Engineer: A helix-borne phenylalanine stands out in this site on a CobQ/CobB/MinD/ParA nucleotide binding domain-containing protein from Actinomycetes.

The target is: MARVHVIANQKGGVGKTTVTVNLAAVVADTLGGSTDAPPVLGVSTDPQASMLEWANRVGDALPFDFEQCHDNPALLSKLRDIDRYAHIFVDTPGSLEDESILRTVLAQADDVIVPLEPEPMSFSPAARSIQRLVVPLGVPWRVLLNNWDPRDGEADLTQTREYAAARGWPCFNTVVRHYKLHTRASAEGVTVVQYAKNRVALEARQDFFKLALEVLGGQGGTARHAAVSANGDPANDATVGVYGVNAGEHAREA

The starting nanobody is: QVQLVESGGGLVQAGGSLRLSCAASGSDFSAYIMGWYRQAPGKERELVAAIAANGRRTYYADSVKGRFTISRDNAKNTVYLQMNSLKPEDTAVYYCAAVLILAGRMYWGQGTQVTVSS

Here is the predicted structure of the unmutated complex.
Amino acid sequence: MARVHVIANQKGGVGKTTVTVNLAAVVADTLGGSTDAPPVLGVSTDPQASMLEWANRVGDALPFDFEQCHDNPALLSKLRDIDRYAHIFVDTPGSLEDESILRTVLAQADDVIVPLEPEPMSFSPAARSIQRLVVPLGVPWRVLLNNWDPRDGEADLTQTREYAAARGWPCFNTVVRHYKLHTRASAEGVTVVQYAKNRVALEARQDFFKLALEVLGGQGGTARHAAVSANGDPANDATVGVYGVNAGEHAREA
Amino acid sequence: QVQLVESGGGLVQAGGSLRLSCAASGSDFSAYIMGWYRQAPGKERELVAAIAANGRRTYYADSVKGRFTISRDNAKNTVYLQMNSLKPEDTAVYYCAAVLILAGRMYWGQGTQVTVSS
Repeated sequence: MARVHVIANQKGGVGKTTVTVNLAAVVADTLGGSTDAPPVLGVSTDPQASMLEWANRVGDALPFDFEQCHDNPALLSKLRDIDRYAHIFVDTPGSLEDESILRTVLAQADDVIVPLEPEPMSFSPAARSIQRLVVPLGVPWRVLLNNWDPRDGEADLTQTREYAAARGWPCFNTVVRHYKLHTRASAEGVTVVQYAKNRVALEARQDFFKLALEVLGGQGGTARHAAVSANGDPANDATVGVYGVNAGEHAREA
Repeated sequence: QVQLVESGGGLVQAGGSLRLSCAASGSDFSAYIMGWYRQAPGKERELVAAIAANGRRTYYADSVKGRFTISRDNAKNTVYLQMNSLKPEDTAVYYCAAVLILAGRMYWGQGTQVTVSS
């Protein structure tokens, strides 16, 4: 059975397509380099076809298989049953008008990645998506702090972490930085694993490699390293475990 | 399932070097991303370095770049962490980790203590 990873947020422009493409590419790349039949599928459900345009530019060099199926509910309702793939990454619509497609995809999710930009205008839309669409699924989910520009300093990142912590939202430890490279990579039809130009490209690849480890490893530190001997477990822990699955019991054994 | 056994930890003076080893058994080593994590007292476990199954992609935390080197020997089912120019802030329990790529599962070793004295 394939594991279905859904990248979801109803706010547009939060980097869902960039996250989906580069995460799928890095996961495919870690399987021992290129292969003619990678066990990774990227699925676009966005009617704007951004991921399809990316795939067309890359052509045969795309390191994962790709399907455009924003209007194919039969395929979307059976994603988990596609035995050819180990991992399926689904890019979701960024518009409220496409909520029925989003709900169909979320019903197939084994986990959900919620990209969140570190700016206050992004907070309420993300909270609504989480509360209305993600939490009711009862599957693991985590917020991904995305498009953070280190040149802006850490204040926005800290504020975003505090907002998430106040709501008990689990977050990835990974922060995906904002790189001008992502805009160029999209225009050139390449992924971060293929764009080996300079130090910035290396940093972008490392962000997604770290993210892939957290996605593939589930809760990371759940091997029950009980170093929480402080016993003062304050409420503002933004690193609190994945919602809906207790620490240490994430399907590491399924 | 894979089993992981770390070795090579110990006490070392600041500026010194250690080499950690993690031997894997019970499964196909080439199916795993291998990583080193560390946890200092009172802190959360953090990723230090990772290496893809084919050895071609690596990750290093900013705090260790240029000082630590991860490598793997698939013939010996072993991953290594060469730690040079050690600092007191590198003091931690170091854990070997293996991520089974196709199943999306993570396995941990028991950990080995590294202590860097000033």

Analyst: That is target F209, numbering each chain sequentially rather than by an antibody scheme. All structures and binding effects here are computed, not measured. Each trial edits the binder and is compared with the incumbent, the best design so far.

Engineer: Take A50V + N54F + R105F. A50 touches target F209, N54 touches G32, and R105 shares a backbone hydrogen bond with L216. Is affinity likely to rise or fall?

Analyst: Likely to fall sharply. No reliable pose emerges, so contacts cannot identify the cause.

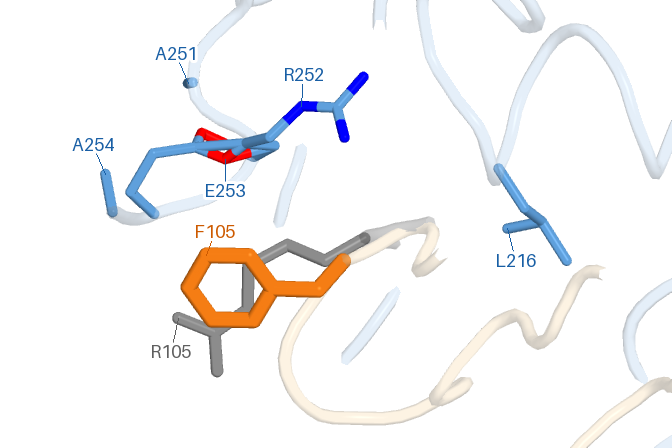
R105F overlaid on the earlier pose near target L216, with the old side chain gray, the new orange and target residues blue. Dashes in these pictures mark polar contacts in a single prediction; the text counts only contacts that most of the models share.

Engineer: In I33L + G104D + Y107E, I33 rests against target T30, F209 and L213, G104's backbone hydrogen-bonds to R3, and Y107 has no stable contact. Which way does predicted binding move?

Analyst: Far downward. The binder cannot be placed with confidence, leaving all three edits suspect.

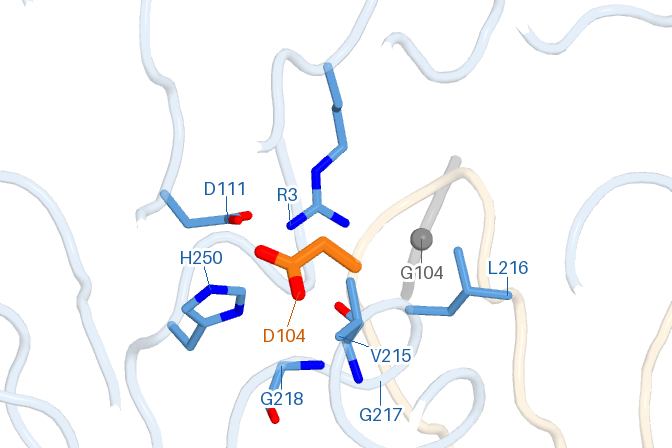
G104D overlaid on the earlier pose near target R3 and L216.

Engineer: Consider Y32N + I101V + R105K. Y32 has no lasting contact, I101 meets target T30 and L31 and hydrogen-bonds through its backbone to H87, and R105 bonds to L216's backbone. Worth pursuing?

Analyst: Yes, it is predicted to bind better and becomes the incumbent. N32 stays free, V101 touches target L31 and L216 while keeping the H87 bond, and K105 only grazes L216. As the pose shifts, binder R56 gains a salt bridge to target D29. The smaller valine may let CDR3 settle, but no edit earns sole credit.

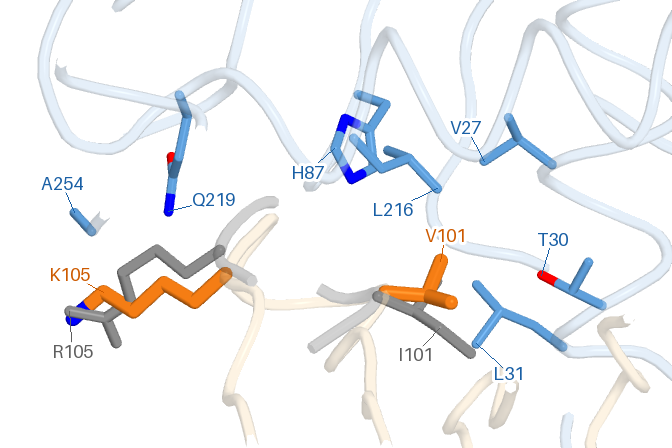
I101V and R105K with target L31, H87 and L216.

Engineer: I33P + A50L changes I33, against target T30, F209 and L213, and A50, against F209. Keep, cut, or indifferent?

Analyst: Cut; predicted binding worsens greatly, with no dependable pose. Proline could distort the binder's backbone, or leucine could crowd target F209.

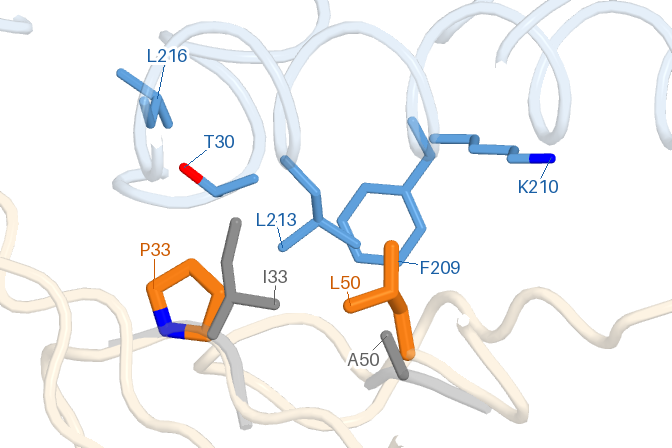
I33P and A50L overlaid on the earlier pose near target T30, F209 and L213.

Engineer: I33W alone replaces the same contacts with target T30, F209 and L213. Stronger or weaker?

Analyst: Much weaker, in prediction. Tryptophan keeps those partners, adds target V27, A212 and L216, and hydrogen-bonds to T30. Yet the binder moves, L47 loses target L213, and R56 loses its salt bridge. The ring probably reaches more residues at the expense of the surrounding fit.

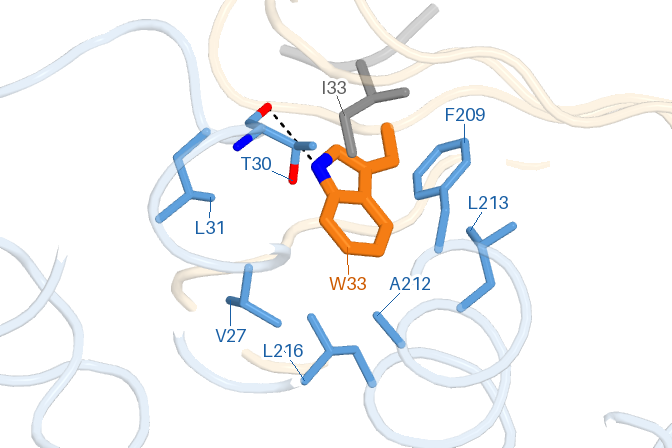
I33W among target V27, T30, F209, L213 and L216.

Engineer: G104A changes the glycine whose backbone hydrogen-bonds to target R3. Is it a stronger binder?

Analyst: Yes, it is predicted stronger and is carried forward. Alanine nestles against target R3 and L216, although the pose shifts and binder R56's salt bridge disappears. The methyl group plausibly fills a small gap and steadies the loop.

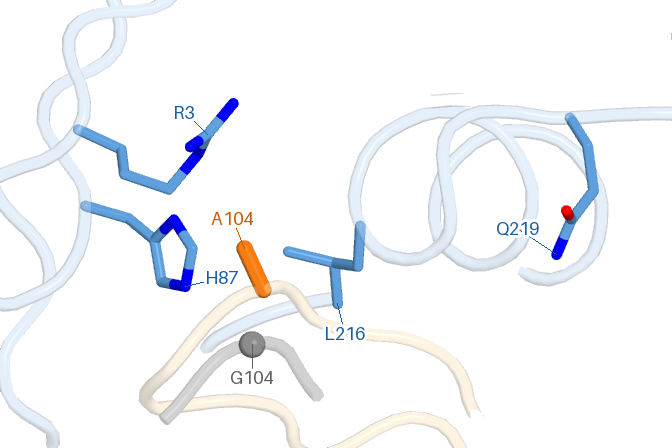
G104A beside target R3 and L216.

Engineer: Now N54I + V99A + V101T. In this incumbent, N54 hydrogen-bonds to the backbone of target D29, T30 and G32. V99 touches L213 and L216, while V101 touches T30, L31 and L216. Gain or loss?

Analyst: A large predicted loss. I54 merely touches target G32, A99 loses L213, and T101 retains only L31 and the H87 backbone bond. Lost hydrogen bonds and thinner nonpolar packing may both contribute.

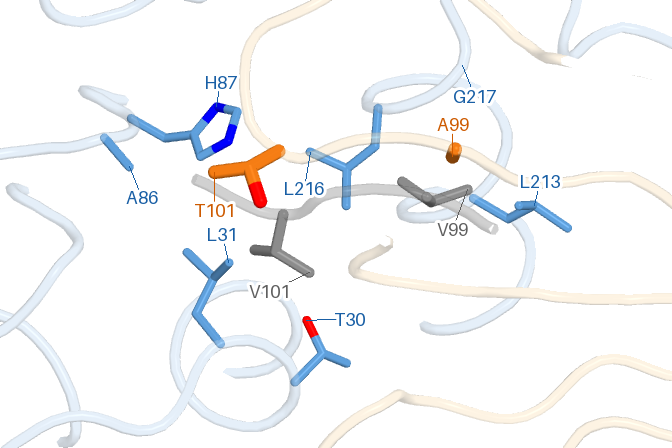
V101T and V99A near target L31, H87, L213 and L216.

Engineer: N54G alters only that partner of the target's D29, T30 and G32 backbone. Where does it push binding?

Analyst: Downward, by the prediction. Glycine holds no steady contact and the binder shifts. This suggests that asparagine's amide helps anchor CDR2 at the end of the target helix.

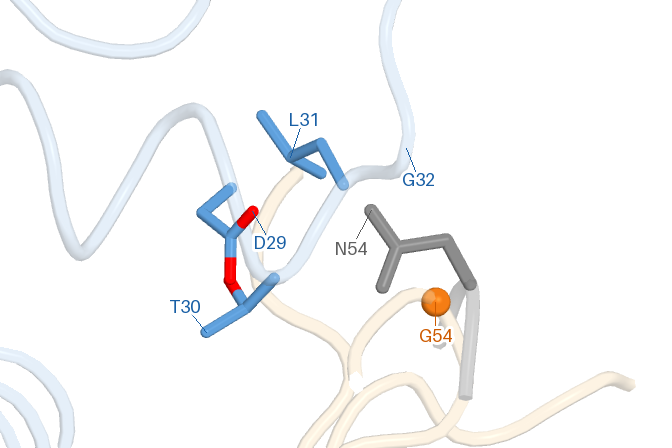
N54G beside target D29, T30 and G32.

Engineer: In A50Q + N54S, A50 brushes target F209 and L213, and N54 makes those same backbone bonds. Is this one worth pursuing?

Analyst: No, it is expected to bind far worse, and no trustworthy pose appears. Serine may be too short for the bonds, or glutamine too large and polar for its nonpolar neighbours.

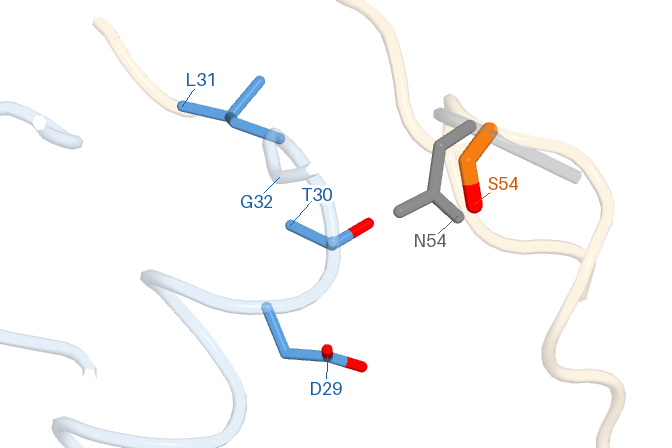
N54S overlaid on the earlier pose near target D29, T30 and G32.

Engineer: What is your call on I51L + Y59I + V99F? I51 grazes target F209, Y59 lies along Q206, F209 and K210, and V99 touches L213 and L216.

Analyst: Cut; modelled binding worsens. L51 loses contact, I59 keeps all three partners, and F99 trades target L216 for G217. Isoleucine may cover the helix less well than a flat ring, but the contacts do not settle it.

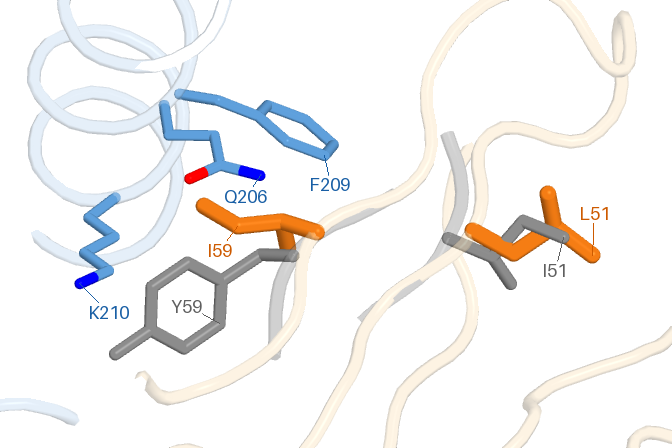
Y59I and I51L near target Q206, F209 and K210.

Engineer: Y59R + V99F + K105H changes Y59 and V99, with those same contacts, plus K105, which skims target L216. Stronger or weaker?

Analyst: Far weaker, as computed, with no credible pose. Arginine might be repelled by target K210, though the other edits could equally be responsible.

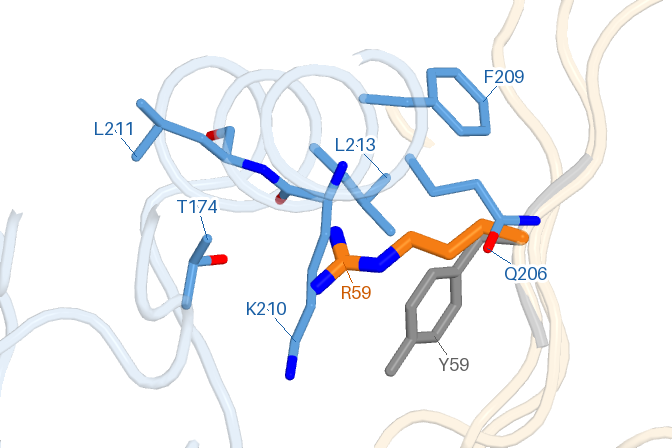
Y59R overlaid on the earlier pose near target Q206, F209 and K210.

Engineer: For I33V + A52P + Y107Q, I33 contacts target T30, F209 and L213, A52 contacts T30 and F209, and Y107 has no steady partner. Does it bind more strongly?

Analyst: No, it is predicted to be much weaker. V33 keeps only target L213, P52 scarcely reaches its partners, and Q107 stays free. Looser packing around target T30 and F209 is a plausible cause.

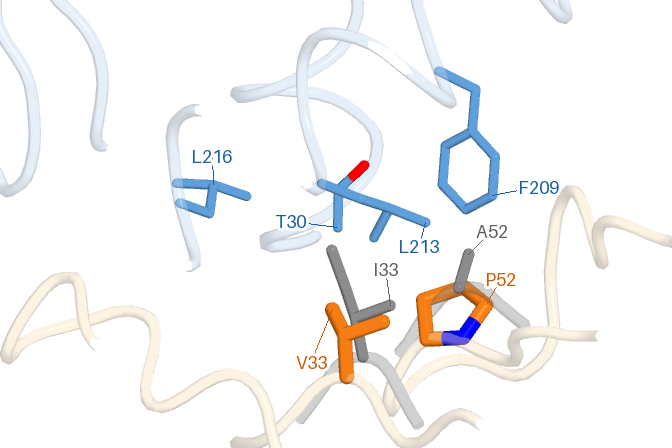
I33V and A52P near target T30, F209 and L213.

Engineer: Assess A50V + Y59E. A50 lightly touches target F209 and L213, and Y59 covers Q206, F209 and K210.

Analyst: Likely to lose a great deal of affinity. V50 presses on target F209, while E59 keeps Q206 and F209 but loses K210, forming no salt bridge despite the opposite charge. Losing the ring or crowding F209 could explain it.

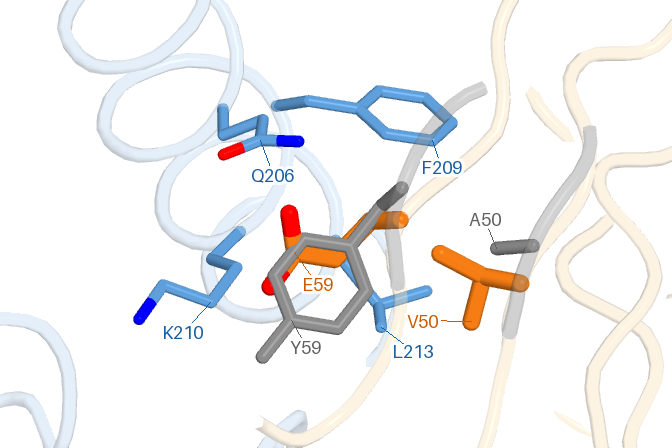
Y59E and A50V near target Q206, F209 and K210.

Engineer: In R57L + A103N, R57 forms a salt bridge with target D29, hydrogen-bonds to V193's backbone and lies against the similarly charged R205. A103 grazes R3. Which direction does binding take?

Analyst: Upward, in prediction, making this the incumbent. L57 fits against target D29, R205 and F209, and N103 has no stable contact. In the shifted pose, binder R56 and N54 bond to target D29, and Y60's backbone bonds to Q206. Leucine probably relieves repulsion while neighbours satisfy D29, though the two edits are not separated.

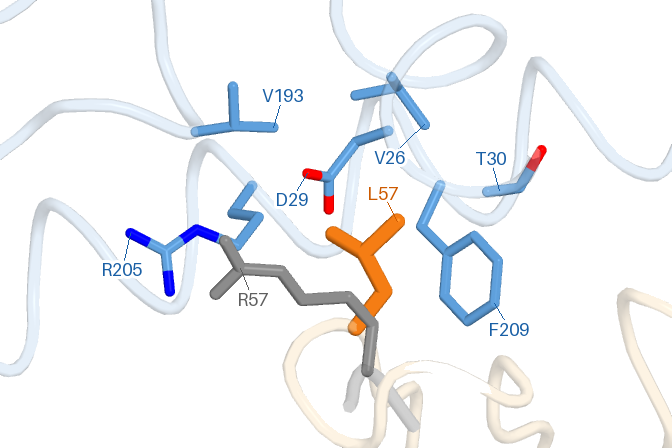
R57L among target D29, V193, R205 and F209.

Engineer: A52L replaces an alanine that now just brushes target F209. Worth pursuing?

Analyst: No, its predicted binding is worse. Leucine contacts target T30 and F209, and binder T58's backbone gains a bond to Q206, but N54 and L57 both lose target D29. The added bulk seems to lever CDR2 away from it.

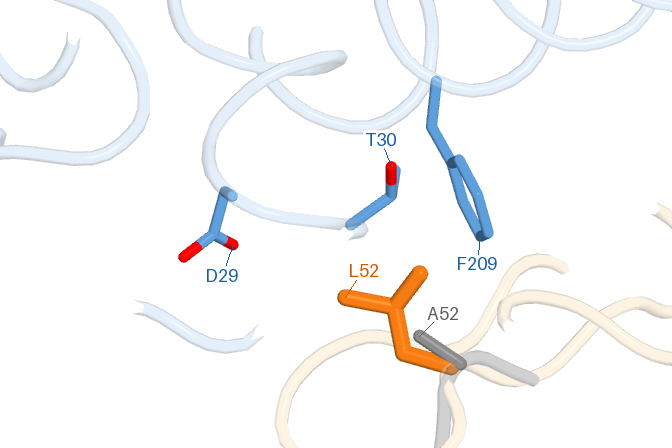
A52L near target D29, T30 and F209, with the old binder overlaid on the new pose.

Engineer: Which design comes out best overall?

Analyst: The one carrying Y32N + R57L + I101V + A103N + G104A + R105K, predicted to bind far better than the start, with a confidently modelled interface.

Its sequence is: QVQLVESGGGLVQAGGSLRLSCAASGSDFSANIMGWYRQAPGKERELVAAIAANGRLTYYADSVKGRFTISRDNAKNTVYLQMNSLKPEDTAVYYCAAVLVLNAKMYWGQGTQVTVSS

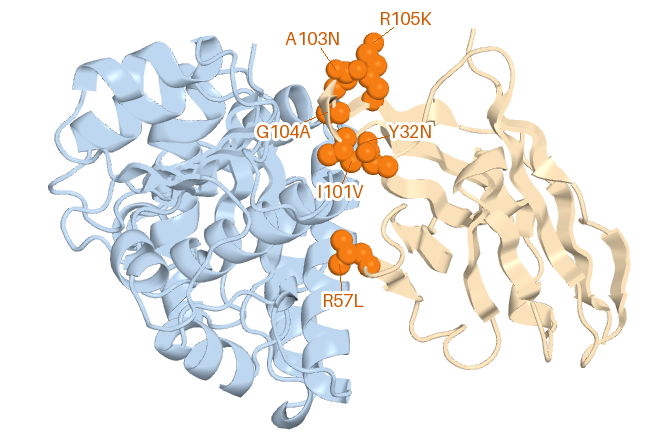
The final complex, target pale blue and binder pale orange, with side chains that differ from the start as orange spheres.

Engineer: So what does this target want from a binder?

Analyst: The predictions favor closely fitted nonpolar side chains around target F209: binder I33, L57 and aromatic Y59, with small alanines at 50 and 52. At target D29, they favor binder N54 for hydrogen bonds and R56 for a salt bridge. In CDR3, V101 and L102 cover target L31, V101's backbone bonds to H87, and A104 fits against R3 and L216.

They disfavor tryptophan at binder position 33, leucine at 52 and glycine at 54. Grouped edits suggest, less firmly, avoiding larger residues at 50, charge at 59, and positive charge beside target R205. Extra contacts appear to help only when the neighbouring fit can accommodate them.